Scientist: What is the target?

Colleague: An AraC effector-binding domain-containing protein from Flavobacteriales, possibly just one domain of it. The site spans helices, strands and loops, and is rich in aromatic side chains.

Scientist: The target sequence is: MQFMNPKVIQISEKNLIGMKSTMHHGQFSNIVTLWKRFMPNRRIIKNAVNNEFIALQEYIDFNNFEAAFDIWACIEVTNLDDITDGMETFTIPEGAYAVFLQKGMDASKTYQKIMTEWLPTSGYIIDDRPHFQVMGEKYKNGSPDSEEDFYVPVRKHQK

The starting minibinder is: MSELEEERKVLLEILERGFKELKNLSEEERKKVVDIMFGIPLLYKIAAKAVEEYPEEVEKIAKEADKIYEEYKKELRERR

Co-folded model of the target and the binder:
Amino acid sequence: MQFMNPKVIQISEKNLIGMKSTMHHGQFSNIVTLWKRFMPNRRIIKNAVNNEFIALQEYIDFNNFEAAFDIWACIEVTNLDDITDGMETFTIPEGAYAVFLQKGMDASKTYQKIMTEWLPTSGYIIDDRPHFQVMGEKYKNGSPDSEEDFYVPVRKHQK
Amino acid sequence: MSELEEERKVLLEILERGFKELKNLSEEERKKVVDIMFGIPLLYKIAAKAVEEYPEEVEKIAKEADKIYEEYKKELRERR
């Protein structure tokens, strides 16, 4: 499988409705607990933009792996006028994002190459905004044909 | 379930390989890879749909991942 370089694109803000939890690195069961809570309730969201899910990470200190951070299970919506009971809202800020497609179950290899090979020579650094992944129509649990987009917030770096 | 069992095997293999790679990386590189190796990108793939069909199996996989990470942290502290 050939790795594709990310595109850096300017993204307009995105309005989301979903559920959040707090975790530290290594508390992977917190992710499962969050999605177990969110998935049965997703269909009551009436103004979804599409059928995609968004996994979002809101870091307090990205470079401190001992710090707690928030995780979200969300759906993008057209507006925030109608708040769904039991859910919260989040707005992904506008800005530049390094965007890359990941196919299959090798997401960690792709992300690692981007972080260790592409990013150091790109002229960008990671910005203090949420990281997110979009799981669209091509997302298939456990399938080598599964596709998803990773959005990594970036800004230009002055040496 | 064959599909979920494959996801479990891949997750555990990635965590074990990441464990080895983290031991050999600088502290700065470790910070950059932690989310990739032990966290959010890997497990959300199995969580979104599988939690409705196979909730107990998915929770078991996640708890296995939690244990691997805790053993990794213990090894890092002992090497300092």

How are changes judged?

Colleague: Each round is compared with the baseline, the best design so far. Structures and effects on binding all come from a prediction model's assessment of the interface, and none is measured.

Scientist: Describe what changing the binder's aspartate 35 to asparagine does to predicted affinity.

Colleague: It rises, and this becomes the baseline. Aspartate in this loop only grazes the target's His25 and Phe62. Asparagine packs against both and Tyr59, hydrogen bonding to His25 and the Phe62 backbone. A neutral amide can donate hydrogen bonds as well as accept them, which may suit this aromatic patch.

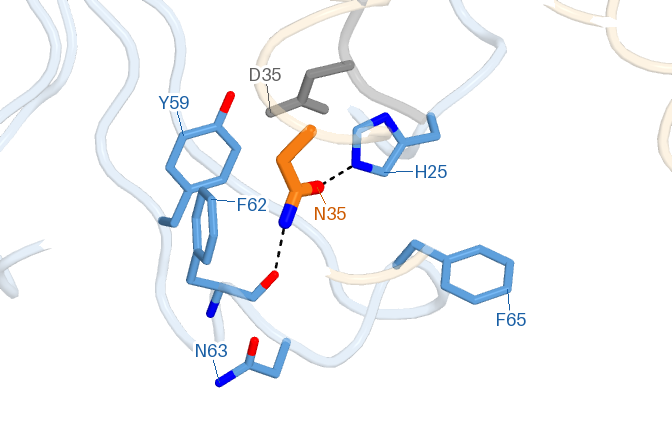
Aspartate 35 (gray) to asparagine (orange), with the target's His25, Tyr59 and Phe62 in blue. Only one of the repeated predictions is pictured each time, with dashes for its possible hydrogen bonds; only those that persist from model to model count as bonds in the text.

Scientist: Is asparagine 35 to aspartate, with alanine 48 to aspartate, better, worse or the same?

Colleague: Far worse, with no reliable binding arrangement predicted. The pair removes the amide and puts charge where Ala48, in the binder's third helix, meets the target's Trp35. Burying that charge could be costly, but its effect isn't isolated.

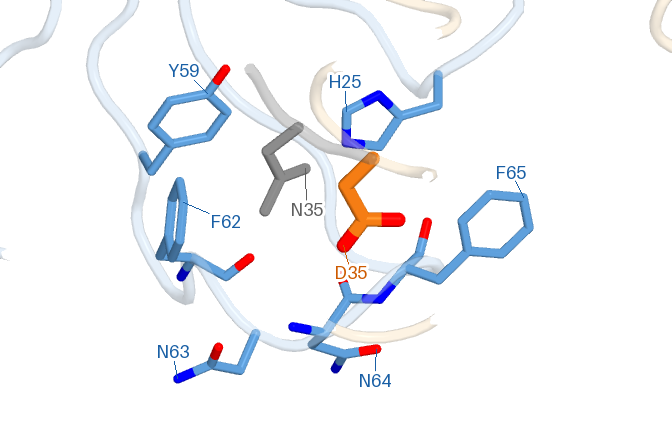
Asparagine 35 to aspartate, with the target's His25, Tyr59 and Phe62.

Scientist: Does binding rise after glutamate 7 to asparagine?

Colleague: No, it is predicted to fall. This first-helix position goes from brushing the target's Asn141 and Gly142 to packing on Met105 and bonding to the Gly142 backbone. Packing elsewhere is lost, including binder Asn35 against target Tyr59, perhaps outweighing the gain.

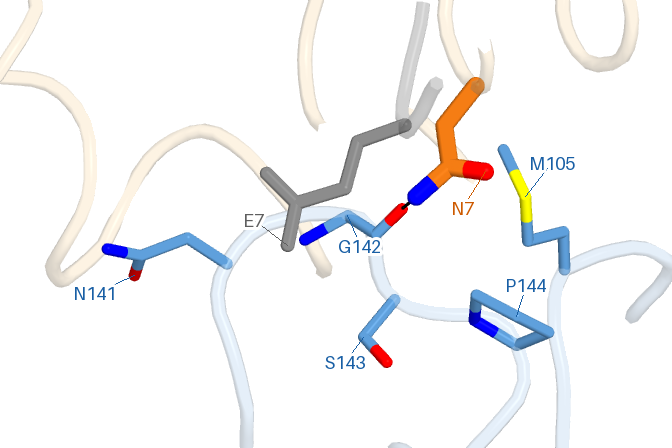
Glutamate 7 to asparagine, with the target's Met105 and Gly142.

Scientist: What happens with leucine 43 to histidine?

Colleague: Predicted affinity holds steady, so leucine stays. From the third helix, it packs against the target's Phe28, Ile31 and Val32. In a shifted pose, histidine keeps Ile31 and hydrogen bonds to Gln133, apparently an even trade.

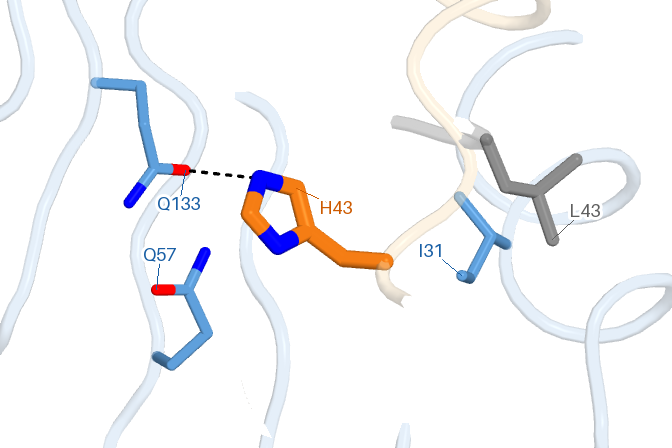
Leucine 43 to histidine, old binder overlaid on the new pose, with the target's Ile31 and Gln133.

Scientist: How does tyrosine 44 to phenylalanine compare?

Colleague: Worse, in the prediction. Also in the third helix, tyrosine lies against the target's Ile31, Ala55 and Met135 and hydrogen bonds to Gln57. Phenylalanine keeps the latter two packing partners and reaches Trp35, but lacks the hydroxyl, suggesting this pocket favors a polar group.

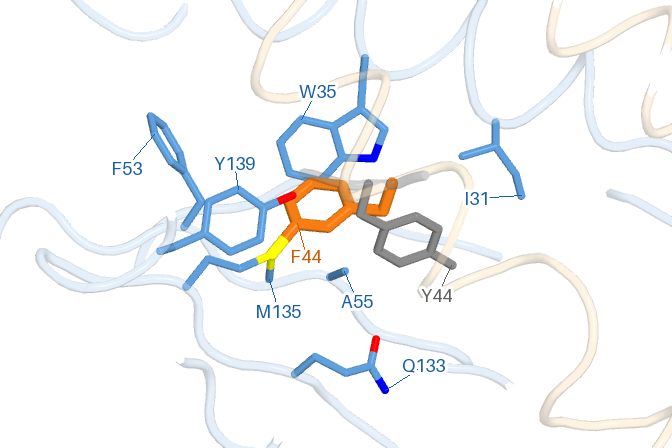
Tyrosine 44 to phenylalanine, with the target's Trp35, Ala55 and Met135.

Scientist: Does glutamate 7 to phenylalanine strengthen binding?

Colleague: No, predicted binding stays flat, and glutamate remains. It only skims the target's Asn141 and Gly142, and the ring only skims Met105, so little seems at stake in this pose.

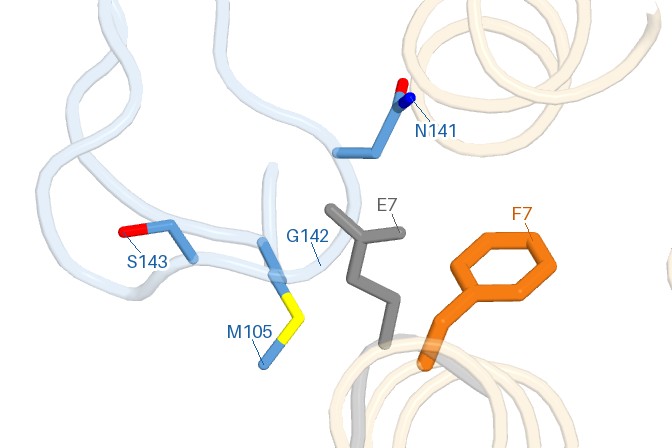
Glutamate 7 to phenylalanine, with the target's Met105, Asn141 and Gly142.

Scientist: Describe the effect of valine 34 to serine.

Colleague: Predicted affinity rises, giving a new baseline. Valine in the binder's loop rests on the target's Phe65. Serine instead meets Phe62 and hydrogen bonds to Asn63. The pose shifts, bringing binder Phe19 against target Phe28 and Phe65, so the benefit may extend beyond the hydroxyl's own bond.

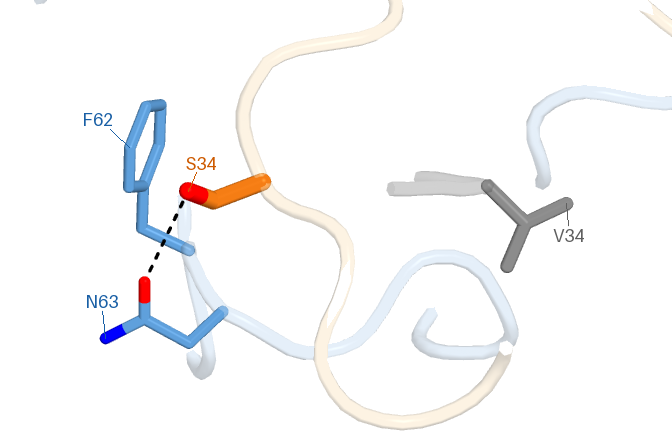
Valine 34 to serine, old binder overlaid on the new pose, with the target's Phe62 and Asn63.

Scientist: Is serine 34 to alanine better or worse?

Colleague: Far worse, as modelled. Alanine cannot bond to the target's Asn63 and returns to Phe65, while the binder's Phe19 and Leu22 lose that ring. Like valine, it has no hydroxyl, which may be what sets the loop's position.

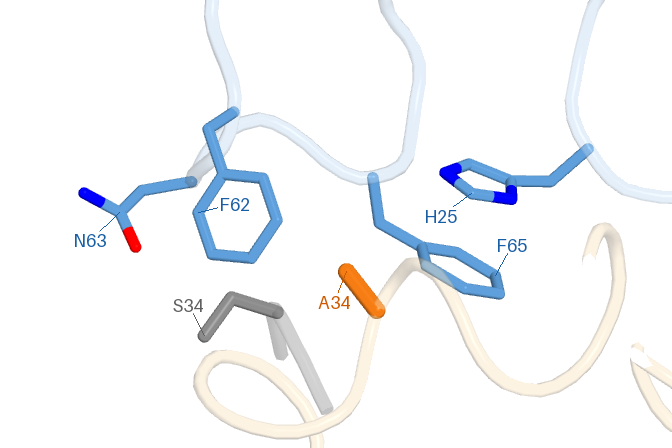
Serine 34 to alanine, with the target's Phe62, Asn63 and Phe65.

Scientist: Does binding rise with arginine 30 to proline?

Colleague: No, it is predicted to fall sharply. Arginine, in the second helix, hardly reaches the target's Phe65, and proline makes no lasting contact. Proline may distort the helix: the pose moves, and binder Glu7 loses its bond to target Gly142.

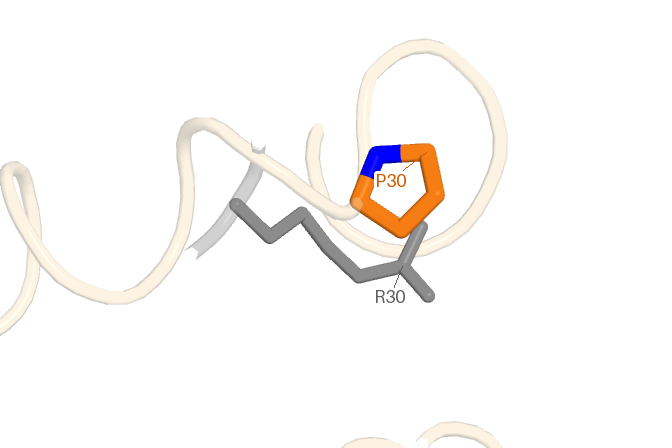
Arginine 30 to proline, old binder overlaid on the new pose, with no target residue close enough to draw.

Scientist: What follows from glutamate 3 to serine together with tyrosine 44 to histidine?

Colleague: Predicted affinity rises, and both enter the baseline. Position 3, in the first helix, goes from no stable contact to grazing the target's Asn141 and Gly142. Histidine keeps tyrosine's packing on the target's Ile31, Ala55 and Ile71, but hydrogen bonds to Trp35 instead of Gln57. This round alone can't divide the credit.

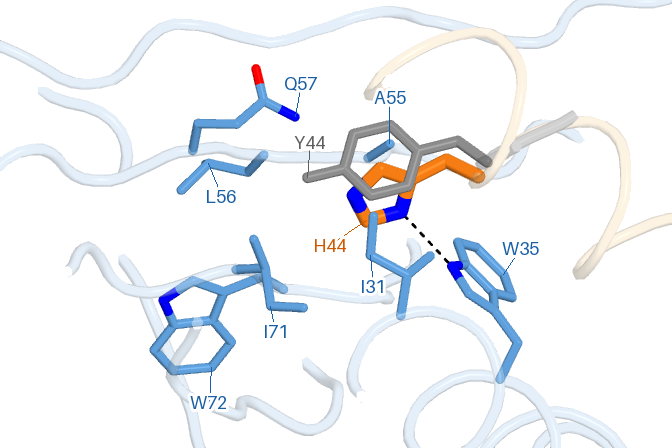
Tyrosine 44 to histidine, with the target's Ile31, Trp35, Ala55 and Gln57.

Scientist: How does serine 3 to glutamate, plus alanine 50 to phenylalanine, compare?

Colleague: About the same in the prediction, so neither is kept. Either residue at 3 just brushes the target's Asn141 and Gly142, and third-helix position 50 makes no consistent contact. Serine looks dispensable, pointing to histidine for the previous gain.

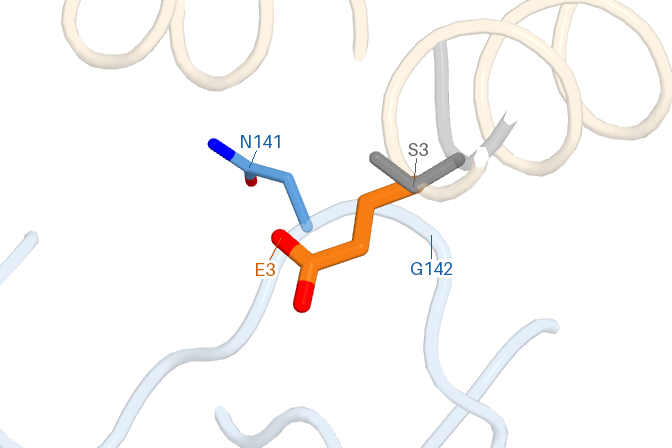
Serine 3 to glutamate, with the target's Asn141 and Gly142.

Scientist: Does histidine 44 to phenylalanine improve binding?

Colleague: No, predicted binding drops steeply. The bond to the target's Trp35 goes, along with packing on Ala55 and Ile71, and the ring settles against Phe28 and Ile31 in an altered pose. Again, a polar group seems to matter here.

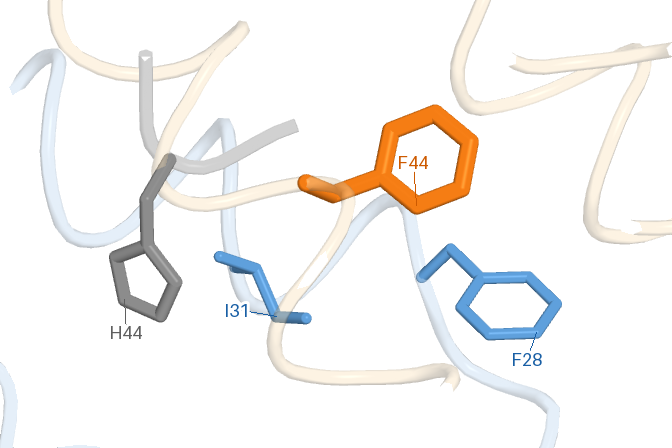
Histidine 44 to phenylalanine, old binder overlaid on the new pose, with the target's Phe28 and Ile31.

Scientist: Describe glutamate 7 to phenylalanine on the present baseline.

Colleague: Predicted affinity falls sharply. Glutamate now packs on the target's Met105, Asn141 and Gly142 and bonds to the Gly142 backbone, while phenylalanine holds none of them. The same change was neutral earlier, probably because there was less to lose.

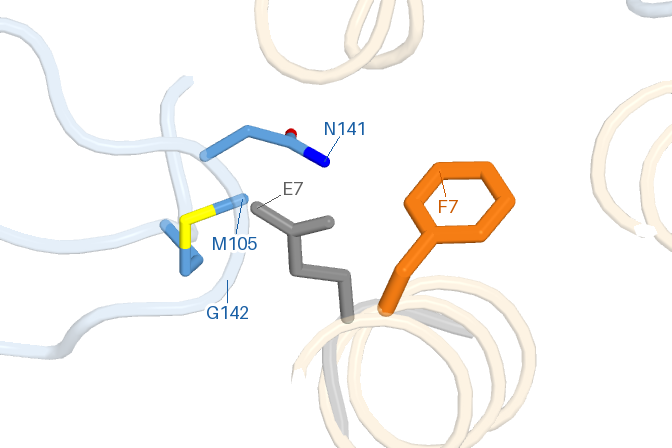
Glutamate 7 to phenylalanine, with the target's Met105, Asn141 and Gly142.

Scientist: Is histidine 44 to tryptophan better, worse or the same?

Colleague: Predicted to be worse. Tryptophan packs on the target's Trp35, Ala55 and Met135 and moves the hydrogen bond from Trp35 to Gln133. The binder's loop loses backbone bonds to target Phe62 and Phe65, so the bulkier ring may unseat it.

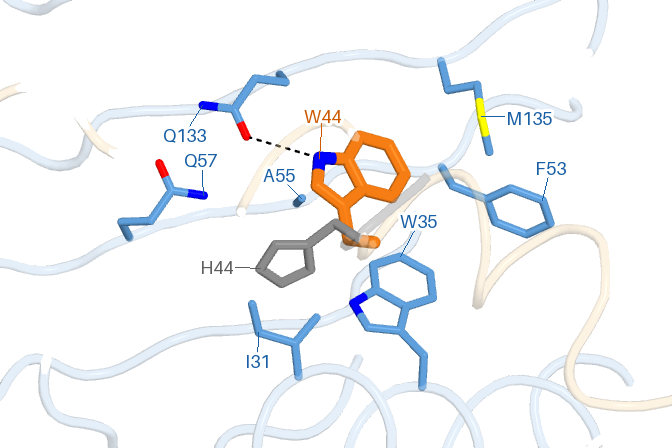
Histidine 44 to tryptophan, with the target's Trp35, Gln133 and Met135.

Scientist: Does binding rise after serine 3 to glutamine and proline 55 to valine?

Colleague: No, the prediction stays flat and the baseline stands. Glutamine and the fourth-helix valine turn glancing contacts into packing on the target's Asn141 and Lys36, respectively, while binder Glu59 stops packing on Lys36. These peripheral contacts seem to add little.

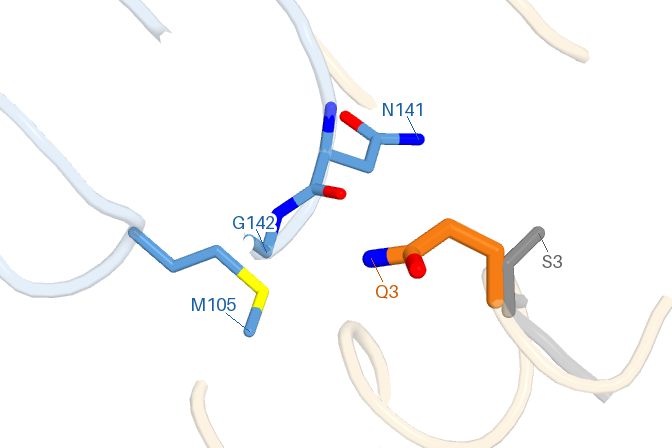
Serine 3 to glutamine, with the target's Asn141 and Gly142.

Scientist: What about histidine 44 to asparagine with glutamate 52 to proline?

Colleague: Predicted affinity holds steady, so neither is adopted. Asparagine packs less but keeps the bond to the target's Trp35. Proline, in the third helix, keeps contact with target Met39 but gives up the salt bridge to Arg42. That fits the Trp35 bond mattering more than ring packing, though the two changes could offset each other.

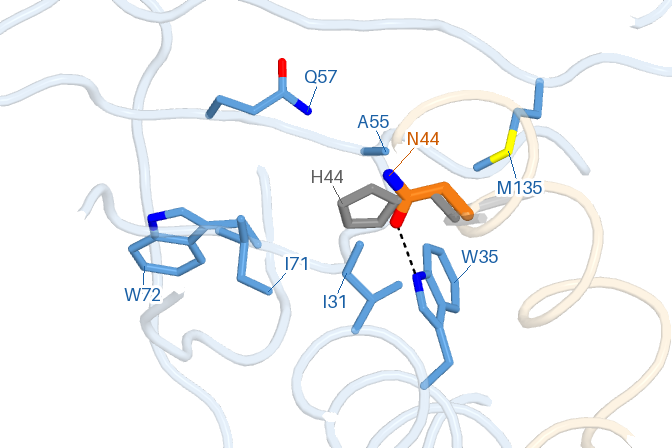
Histidine 44 to asparagine, with the target's Trp35 and Ala55.

Scientist: How does aspartate 66 to threonine compare?

Colleague: About the same, as modelled, and aspartate stays. From the fourth helix, it hydrogen bonds to the target's Ser29 and the Phe28 backbone, which threonine merely grazes. The contacts don't explain why that loss costs so little.

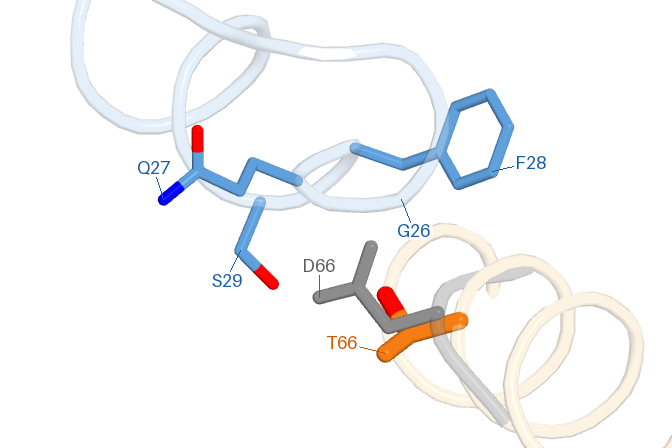
Aspartate 66 to threonine, with the target's Phe28 and Ser29.

Scientist: Does alanine 50 to phenylalanine alone raise binding?

Colleague: No, predicted binding is level, so alanine stays. Neither side chain engages the target consistently. This also makes it unlikely that the ring masked an effect of restoring the binder's Glu3.

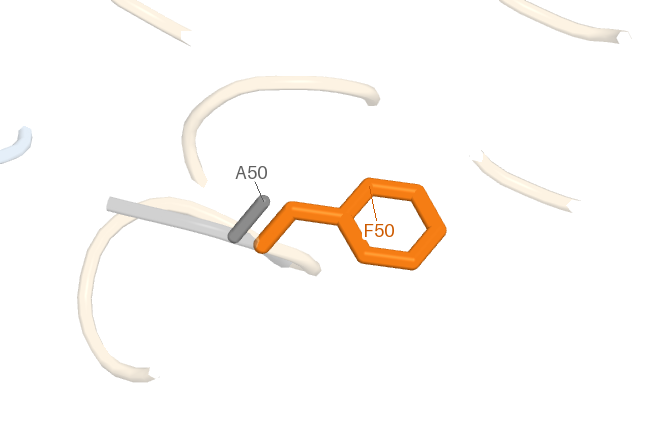
Alanine 50 to phenylalanine, with no target residue close enough to draw.

Scientist: Describe the effect of valine 10 to tyrosine.

Colleague: Predicted affinity is essentially unchanged, and valine remains. Both pack on the target's Met105 from the first helix, and the larger ring finds no new partner.

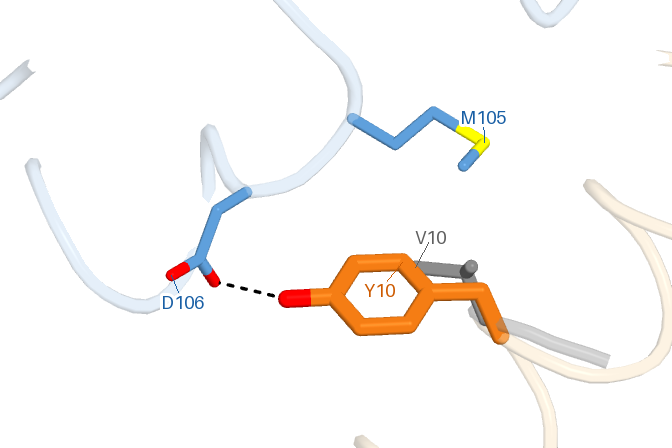
Valine 10 to tyrosine, with the target's Met105 and Asp106.

Scientist: Which design is best overall?

Colleague: The one carrying Ser3, Ser34, Asn35 and His44. It has a confidently modelled interface and is predicted to bind far better than the start. Its sequence is: MSSLEEERKVLLEILERGFKELKNLSEEERKKVSNIMFGIPLLHKIAAKAVEEYPEEVEKIAKEADKIYEEYKKELRERR

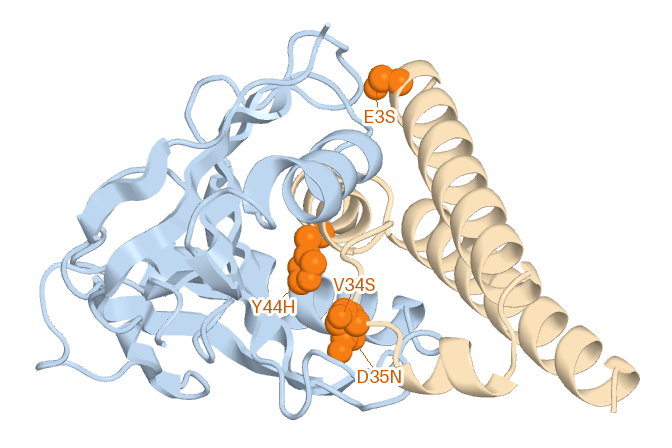
The final complex, target pale blue and binder pale orange, with side chains that differ from the start as orange spheres.

Scientist: So what does this target want from a binder?

Colleague: The predictions favor compact polar side chains amid hydrophobic packing. Binder position 44 does best with histidine, or possibly asparagine, bonding to the target's Trp35. The binder's loop favors Asn35 against the target's His25, Tyr59 and Phe62, and serine at 34, although its bond to target Asn63 is absent from the final model. Binder Glu7 is worth keeping for its bond to target Gly142.

Around these, the binder's Ile40, Leu43, Ala47, Ala48 and Val51 cover the target's Phe28, Ile31, Val32 and Trp35, though most were never varied alone. Binder positions 3, 10, 50 and 66 look tolerant.

The predictions argue against phenylalanine or tryptophan at binder position 44, valine or alanine at 34, proline at 30, asparagine at 7, phenylalanine there once glutamate is engaged, and aspartates at 35 and 48 together.